Scientist: Which surface of the target does this binder cover?

Colleague: A mostly helical stretch of FliS, a flagellar secretion chaperone from Xanthomonadaceae, where hydrophobic patches lie among charged and polar side chains.

Scientist: The target's sequence is MPMSPRSHAAEYRQNHLEGKVMDADPHKLVSLLLAGACDRIRLAEACLEQGDQARKGKAIGEACAIVGHLDGSLDHEAGGEVAGNLSALYDYVVRRLTAANLHNDGQGLRESLSLLAEVDAAWNAIPAQQRQLQPNGGAA

The starting binder, a 74-residue minibinder, is RRRRLLARRLRGESSDEDDRELAEFAASEFLEEVREYDSDDGDEAAREFVRSFIRAQLGQSREELLRIYRRDVA

Here is the predicted structure of the unmutated complex.
């Protein structure tokens, strides 16, 4: 192959993404995880429509893993009832995605995406000044 | 009603419909409360909600979040 404009562009995009992740504060990392889960659900919808069962299952599995980690990272003591509500949402999304994968249920994928997208939108709407808050691990 | 649904889930007594309702309610509330916080007329309840939202999801260290991102997203 004498040249590959796609390879050069792909390398540029990869380097740009790595730079953003390495410098990201914790709020941005959560935003990237939410977006990543949503992207996987969108991919799964497309794969379901194309009949690509292997890629659909892979995308759903990755989305479930991301959401499961978001759920597992919750601080229920510091977040109180809000953490409980987030956990309920994440848990439902994982269960809905799993059922959608088993039954090829496009509606379940759309519902899961809608729920996560609202959390993602809310998370990104938090004003920048508040995004600088640090978890205080029990110190006053 | 939301608190009763959450309590039922924590006790393992929730139905699939209870779980759906709780998820839908939570999703609609998060964005609504953040928008209320950002307004000039935001009240203390919205401010407390936003603080709790941040504290809830930022419980993991940056290194753990990065590990998850590299494994499952990148």
């Amino acid at each position: 192959m004498p040249m590959s404009p796609r390879s050069h562009a792909a390398e540029y995009r990869q380097n740009h993404l790595e730079g953003k992740v390495m410098d990201a504060d914790p709020h941005k990392l959560v935003s990237l995880l939410l977006a990543g889960a949503c992207d996987r659900i969108r991919l799964a919808e497309a794969c379901l429509e194309q009949g690509d069962q292997a890629r659909k299952g892979k995308a759903i599995g990755e989305a479930c893993a991301i959401v499961g980690h978001l759920d597992g990272s919750l601080d229920h003591e510091a977040g109180g009832e809000v953490a409980g509500n987030l956990s309920a949402l994440y848990d439902y999304v994982v269960r809905r995605l799993t059922a959608a994968n088993l039954h090829n249920d496009g509606q379940g994928l759309r519902e899961s995406l809608s729920l996560l997208a609202e959390v993602d939108a809310a998370w990104n709407a938090i004003p920048a000044q508040q995004r600088q808050l640090q978890p205080n691990g029990g110190a006053a | 009603r939301r608190r009763r649904l959450l309590a039922r889930r924590l006790r393992g007594e929730s139905s699939d419909e209870d779980d759906r309702e709780l998820a839908e309610f939570a999703a609609s509330e998060f964005l609504e409360e953040v928008r209320e916080y950002d307004s000039d007329d935001g009240d203390e309840a919205a401010r407390e909600f936003v603080r709790s939202f941040i504290r809830a999801q930022l419980g993991q260290s940056r290194e753990e979040l990065l590990r998850i991102y590299r494994r499952d997203v990148a």

How do we judge a substitution?

Colleague: Each mutant is compared with the template, the best design so far. All structures and changes in binding are computed by a model, not measured.

Scientist: The binder's A56, in helix 3, rests on the target's A83 and forms a backbone hydrogen bond with its D75. If A56→L were made, would binding suffer?

Colleague: Yes, predicted binding suffers badly, and the model cannot place the mutant with confidence. With the backbones so close, there is probably no room for leucine.

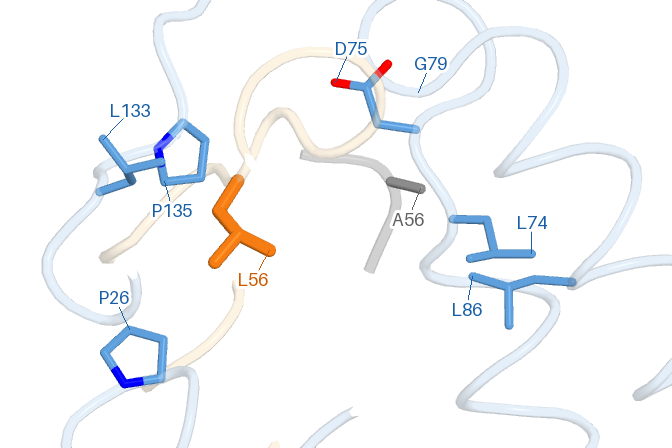
A56→L laid onto the template's pose near the target's L74, D75, G79 and L86, with the old side chain gray, the new one orange and target residues blue. In every panel, a dashed line is a polar contact in that particular model; the description keeps to bonds found in a majority of the models.

Scientist: R9, in binder helix 1, touches the target's A88 and forms a salt bridge with its D91. Is R9→W stronger or weaker?

Colleague: Stronger, by prediction, so it becomes the template. Tryptophan lies across the target's S87, A88 and D91, while the binder's L6 gains contact with E81 and N85. A broad ring covering this patch seems to be worth more than the salt bridge.

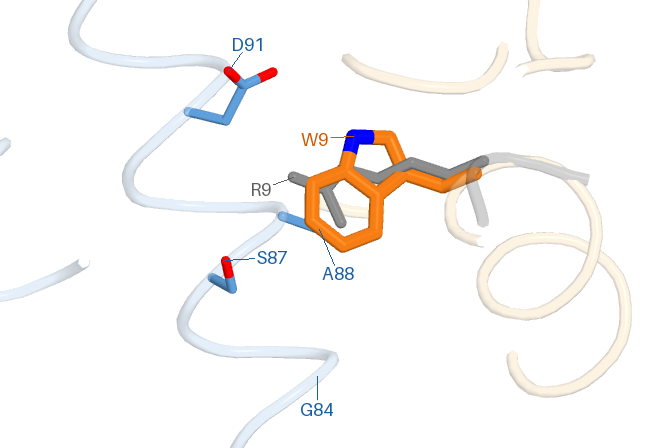
R9→W beside the target's G84, S87, A88 and D91.

Scientist: Binder R3 pairs with the target's E81, A23 in helix 2 sits against L89, Y92 and L115, and I68 in helix 4 meets L33 and H69. How would you rate R3→K + A23→W + I68→S for affinity?

Colleague: Strongly negative, the model says. Lysine holds no steady contact, serine loses the target's L33, and the binder's L6 comes away too. Tryptophan adds the target's A88 but may crowd a site suited to alanine. The blame cannot be divided among them.

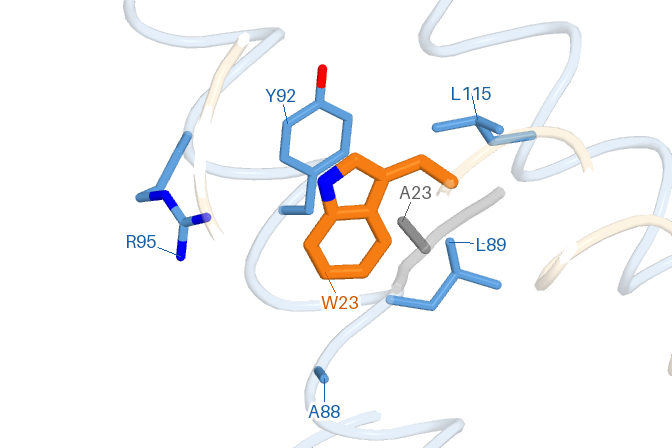
A23→W among the target's A88, L89, Y92 and L115.

Scientist: Take binder I68 alone, on the target's L33 and H69. True or false: I68→V would boost affinity.

Colleague: False; predicted affinity stays about level, and we keep isoleucine. Valine reaches both partners, so the extra carbon appears dispensable.

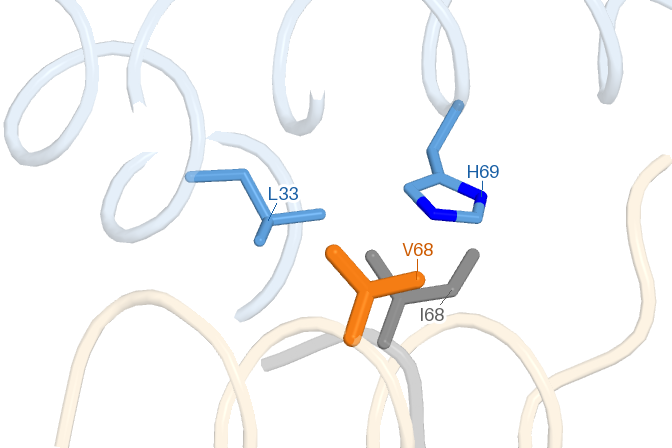
I68→V against the target's L33 and H69.

Scientist: V34, in binder helix 2, nestles against the target's A122, A125 and I126. What does V34→Y do to binding?

Colleague: It impairs it severely in the prediction, leaving no reliable bound arrangement. Tyrosine is probably too big where the two helices meet so closely.

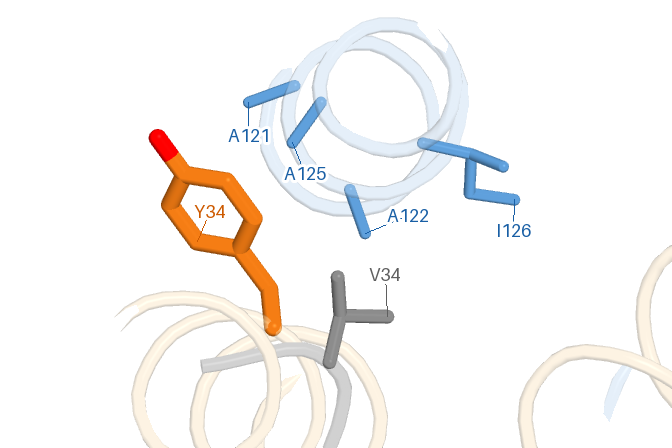
V34→Y by the target's A121, A122, A125 and I126.

Scientist: G59, in the binder's loop between helices 3 and 4, only grazes the target's S73 and D75. Does G59→S bind more tightly than the template?

Colleague: Yes, it is predicted to, and we carry it forward. Serine hydrogen-bonds to the backbone of the target's S73 and leans on D75. It may also steady the loop, being less flexible than glycine.

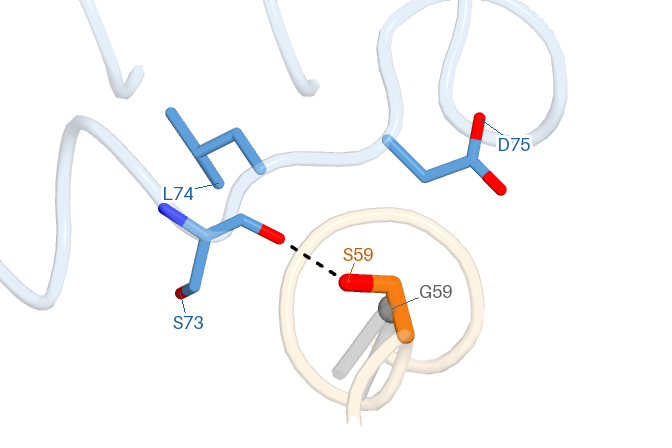
G59→S next to the target's S73, L74 and D75.

Scientist: Binder D38 skims the target's P127, I54 touches I126, Q130 and L133, and D72 brushes R40, A65, I66 and H69. Would binding suffer with D38→R + I54→V + D72→Y?

Colleague: No, predicted binding improves, and all three enter the template. Arginine lies on the target's A125 and P127, hydrogen-bonding to the A125 backbone. Tyrosine covers E62, A65 and I66, with a backbone hydrogen bond to R40, while valine keeps only I126. Replacing two short acids with longer side chains plausibly buries more surface, though no substitution is isolated.

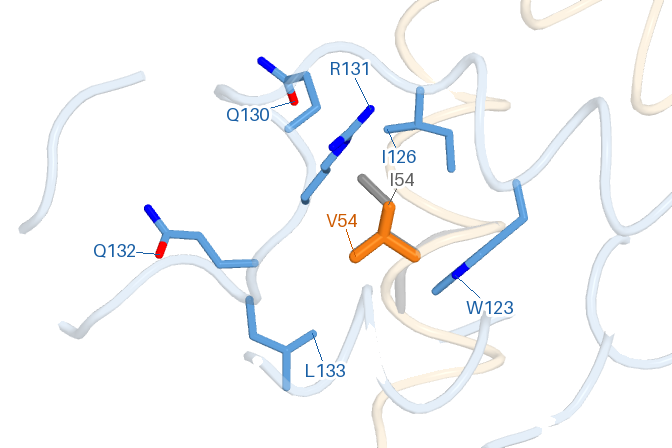
I54→V near the target's I126, Q130 and L133.

Scientist: The binder's loop residue L58 sits on the target's P26, W123 and L133. Stronger or weaker with L58→Y?

Colleague: Weaker, as modelled. Tyrosine keeps P26 and L133 but loses W123, and the binder's neighboring Q57 loses the target's L74. Leucine's branched shape probably fits this hydrophobic corner better.

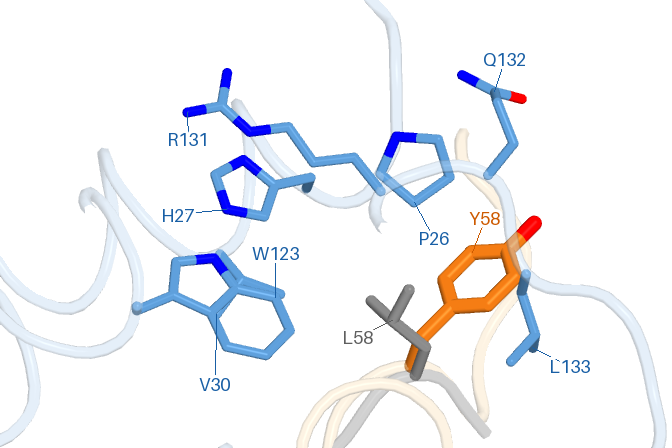
L58→Y among the target's P26, H27, W123 and L133.

Scientist: Besides that leucine, binder R55 touches the target's A78 and L133, and S59 bonds to the S73 backbone. Is R55→Q + L58→Y + S59→G positive, negative or null?

Colleague: Very negative, by prediction. Glutamine keeps only A78, and glycine forfeits the hydrogen bond. Here tyrosine reaches the target's P26, H27, W123, R131 and Q134, so a wider reach is no guarantee. The result is consistent with combining an unfavorable tyrosine and the loss of a helpful serine.

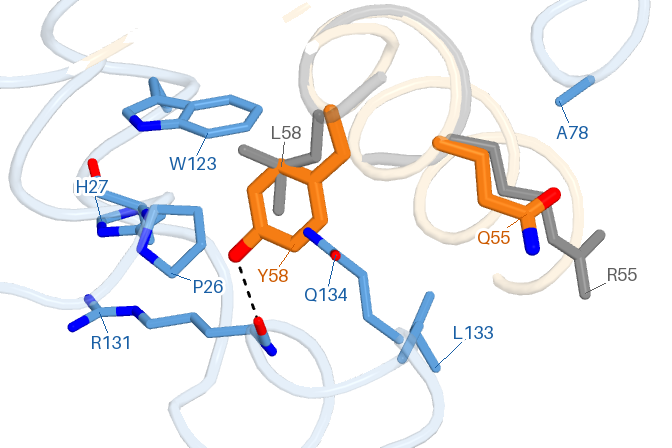
L58→Y and R55→Q near the target's P26, A78, W123 and R131.

Scientist: Binder L6 rests on the target's G84 and N85, W9 on S87, A88 and D91, V54 on I126, and Q60 on H69 and S73. True or false: L6→F + W9→R + V54→I + Q60→L raises affinity.

Colleague: False; computed affinity falls. Phenylalanine loses N85, leucine loses H69, and isoleucine adds no partner. Arginine restores the D91 salt bridge but gives up S87. Removing tryptophan is a reasonable suspect, given its earlier benefit, but the others may contribute.

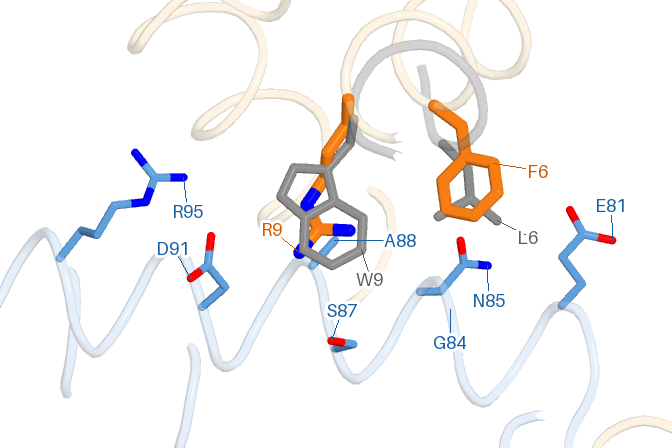
W9→R and L6→F along the target's G84, N85, S87, A88 and D91.

Scientist: Binder F30 touches the target's V82, N85 and L86; L31 touches A121 and A122; R55 touches A78 and L133; and V73 touches G36, with a backbone bond to R40. What about F30→L + L31→M + R55→E + V73→Q?

Colleague: Little predicted effect, so the template stands. Leucine shifts to the target's V119, methionine adds A125, glutamate keeps arginine's partners, and glutamine makes only glancing contact. These positions may be tolerant, or gains and losses may cancel.

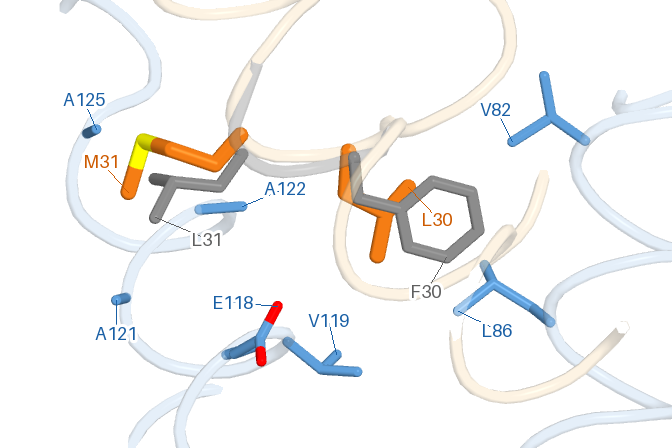
F30→L and L31→M facing the target's V82, L86, V119, A122 and A125.

Scientist: Binder F30, L31 and R55 have those same partners, and S52 touches the target's V82. Does F30→M + L31→A + S52→A + R55→Q bind more tightly?

Colleague: Yes, according to the model, and this becomes the template. Methionine settles on the target's L86 and V119, A52 meets G79 and V82, and the binder's A26 gains L89. Yet A31 hardly touches anything, and glutamine loses L133. Flexible methionine may help the helix seat itself, but the contacts do not clearly explain the gain.

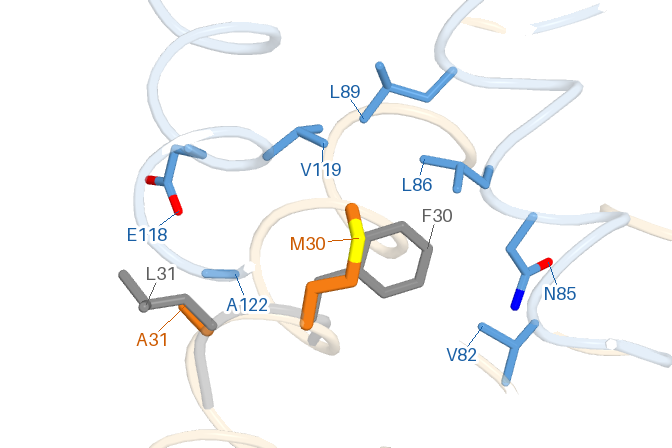
F30→M and L31→A near the target's L86, E118, V119 and A122.

Scientist: Binder E29 hydrogen-bonds to the target's N85, I68 lies on L33 and H69, and V73 holds G36 and R40. Would E29→N + I68→Y + V73→Q hurt binding?

Colleague: Yes, binding is expected to suffer. Neither asparagine nor glutamine makes a lasting contact. Tyrosine keeps isoleucine's partners, but the binder's Y69 loses the target's L33, perhaps through crowding. V73→Q also appeared in a neutral mutant, so I would not single it out.

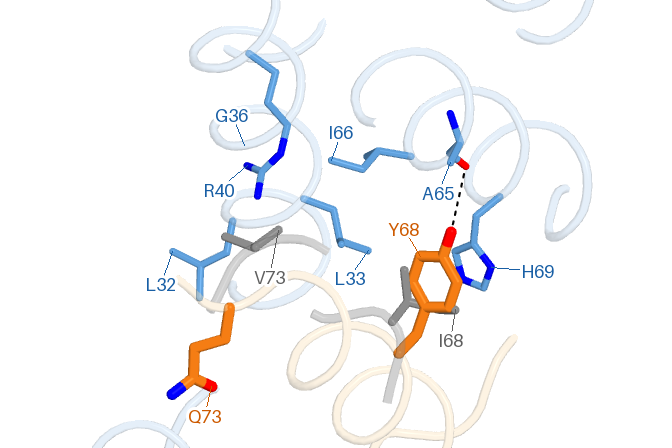
I68→Y and V73→Q by the target's L33, G36, R40 and H69.

Scientist: Binder R20 touches the target's Y92, Y37 holds P127 and Q130, V50 meets I126 and Q130, and F53 sits among L86, A122, W123 and I126. Is R20→M + Y37→V + V50→E + F53→A stronger or weaker?

Colleague: Much weaker, in the prediction. Methionine adds the target's R95, but valine loses tyrosine's contacts, including the Q130 hydrogen bond. Glutamate puts a charge against I126, and alanine leaves the phenylalanine's pocket largely empty. Lost hydrophobic packing is a likely cause, though four substitutions share the result.

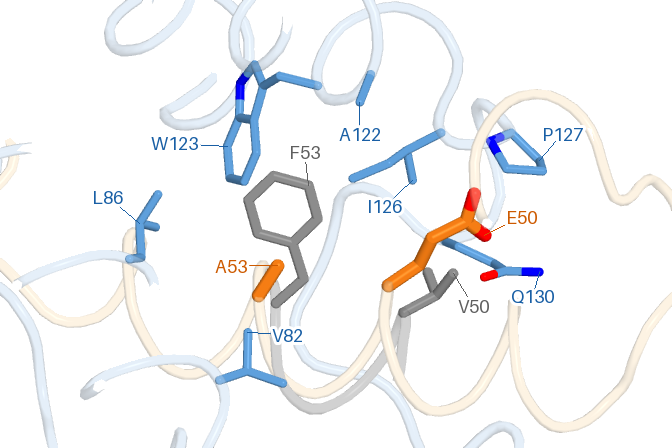
F53→A and V50→E near the target's L86, W123, I126 and Q130.

Scientist: Binder L6 lies on the target's G84 and N85. How does L6→E rate?

Colleague: Negative for affinity, most likely. Glutamate sits near the target's E81, and the binder's R3 loses its salt bridge to that residue. Repulsion between the acids probably loosens helix 1.

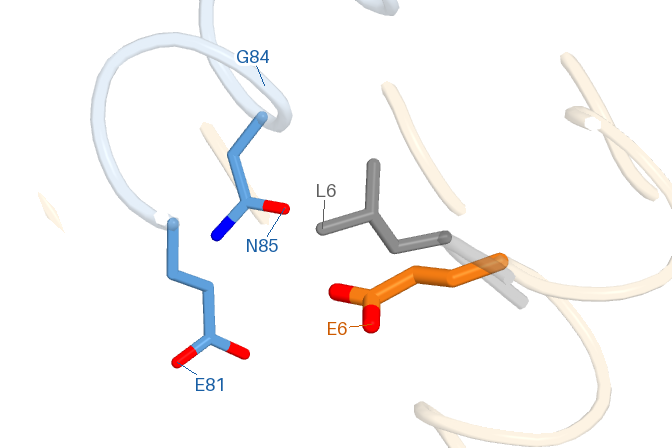
L6→E near the target's E81, G84 and N85.

Scientist: Binder F25 just brushes the target's N85, V50 and V54 share I126, and F53 occupies the pocket by W123. True or false: F25→M + V50→K + F53→L + V54→I boosts affinity.

Colleague: False; predicted affinity drops sharply. Methionine finds no steady partner, lysine loses I126, and leucine trades L86 and A122 for V82, while isoleucine adds Q130. The binder's Y37 and R38 also lose their hydrogen bonds. Again a smaller residue at 53 accompanies a charge at 50, so their effects cannot be separated.

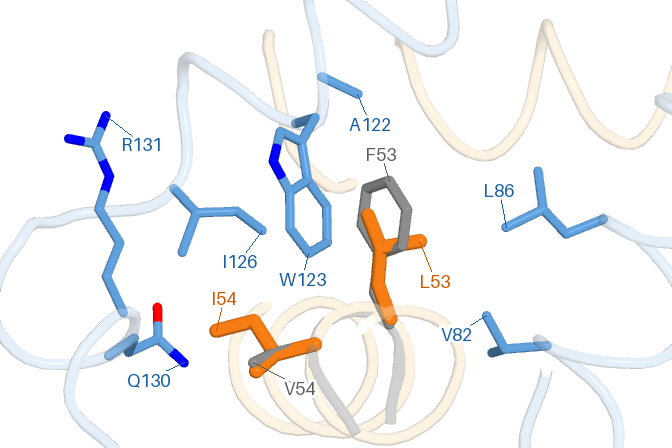
F53→L and V54→I among the target's V82, L86, W123, I126 and Q130.

Scientist: Binder A52 touches the target's G79 and V82. A52→S and binding?

Colleague: No real effect is predicted, so alanine stays. Serine keeps both contacts, suggesting that either small side chain fits.

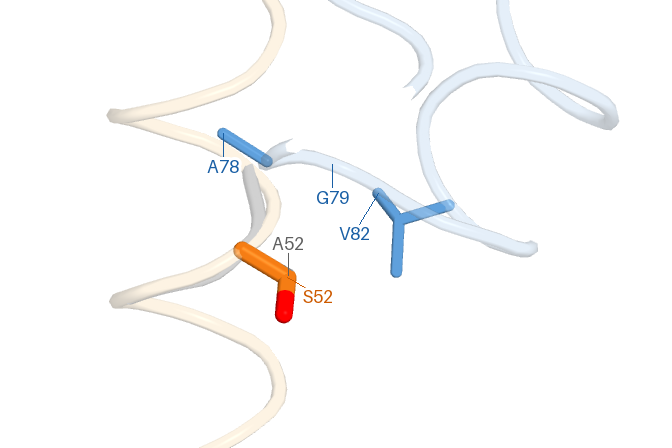
A52→S beside the target's A78, G79 and V82.

Scientist: Which design comes out best overall?

Colleague: The current template, predicted to bind far better than the start, with a confidently modelled interface. It carries R9→W + F30→M + L31→A + D38→R + S52→A + I54→V + R55→Q + G59→S + D72→Y.

Its sequence is RRRRLLARWLRGESSDEDDRELAEFAASEMAEEVREYRSDDGDEAAREFVRAFVQAQLSQSREELLRIYRRYVA

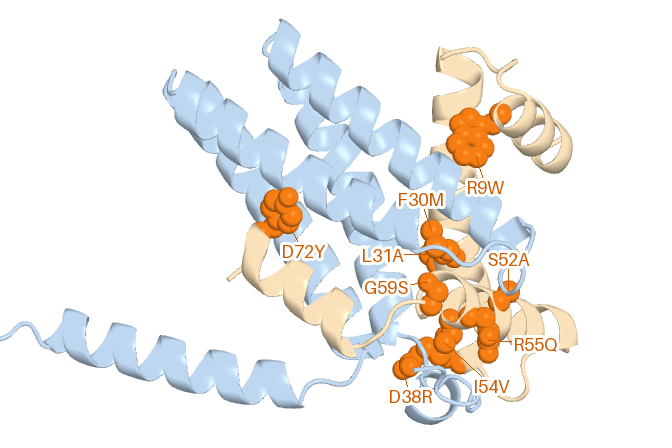
The final complex, with the target pale blue, the binder pale orange and side chains that differ from the start as orange spheres.

Scientist: So what does this target want from a binder?

Colleague: Single substitutions give the clearest lessons. The predictions favor tryptophan at binder position 9 over the target's S87, A88 and D91, serine at 59 bonding to the S73 backbone, and leucine at 58 against W123. They favor compact side chains at 34 and 56, and accept isoleucine or valine at 68 and alanine or serine at 52.

On evidence from combined substitutions, they also favor F53 in the hydrophobic pocket, with V50 and Y37 nearby, plus M30, R38 and Y72. Never varied, but part of the modelled interface, are Q57's hydrogen bonds to the target's S73 and Y90, the salt bridges from D16 and D19 to its R95, and the hydrophobic face of L65, L66 and Y69.

The predictions argue against bulk at 34 or 56, tyrosine at 58 and an acid at 6 beside the target's E81. More tentatively, they discourage tryptophan at 23 and shrinking 53 while placing a charge at 50.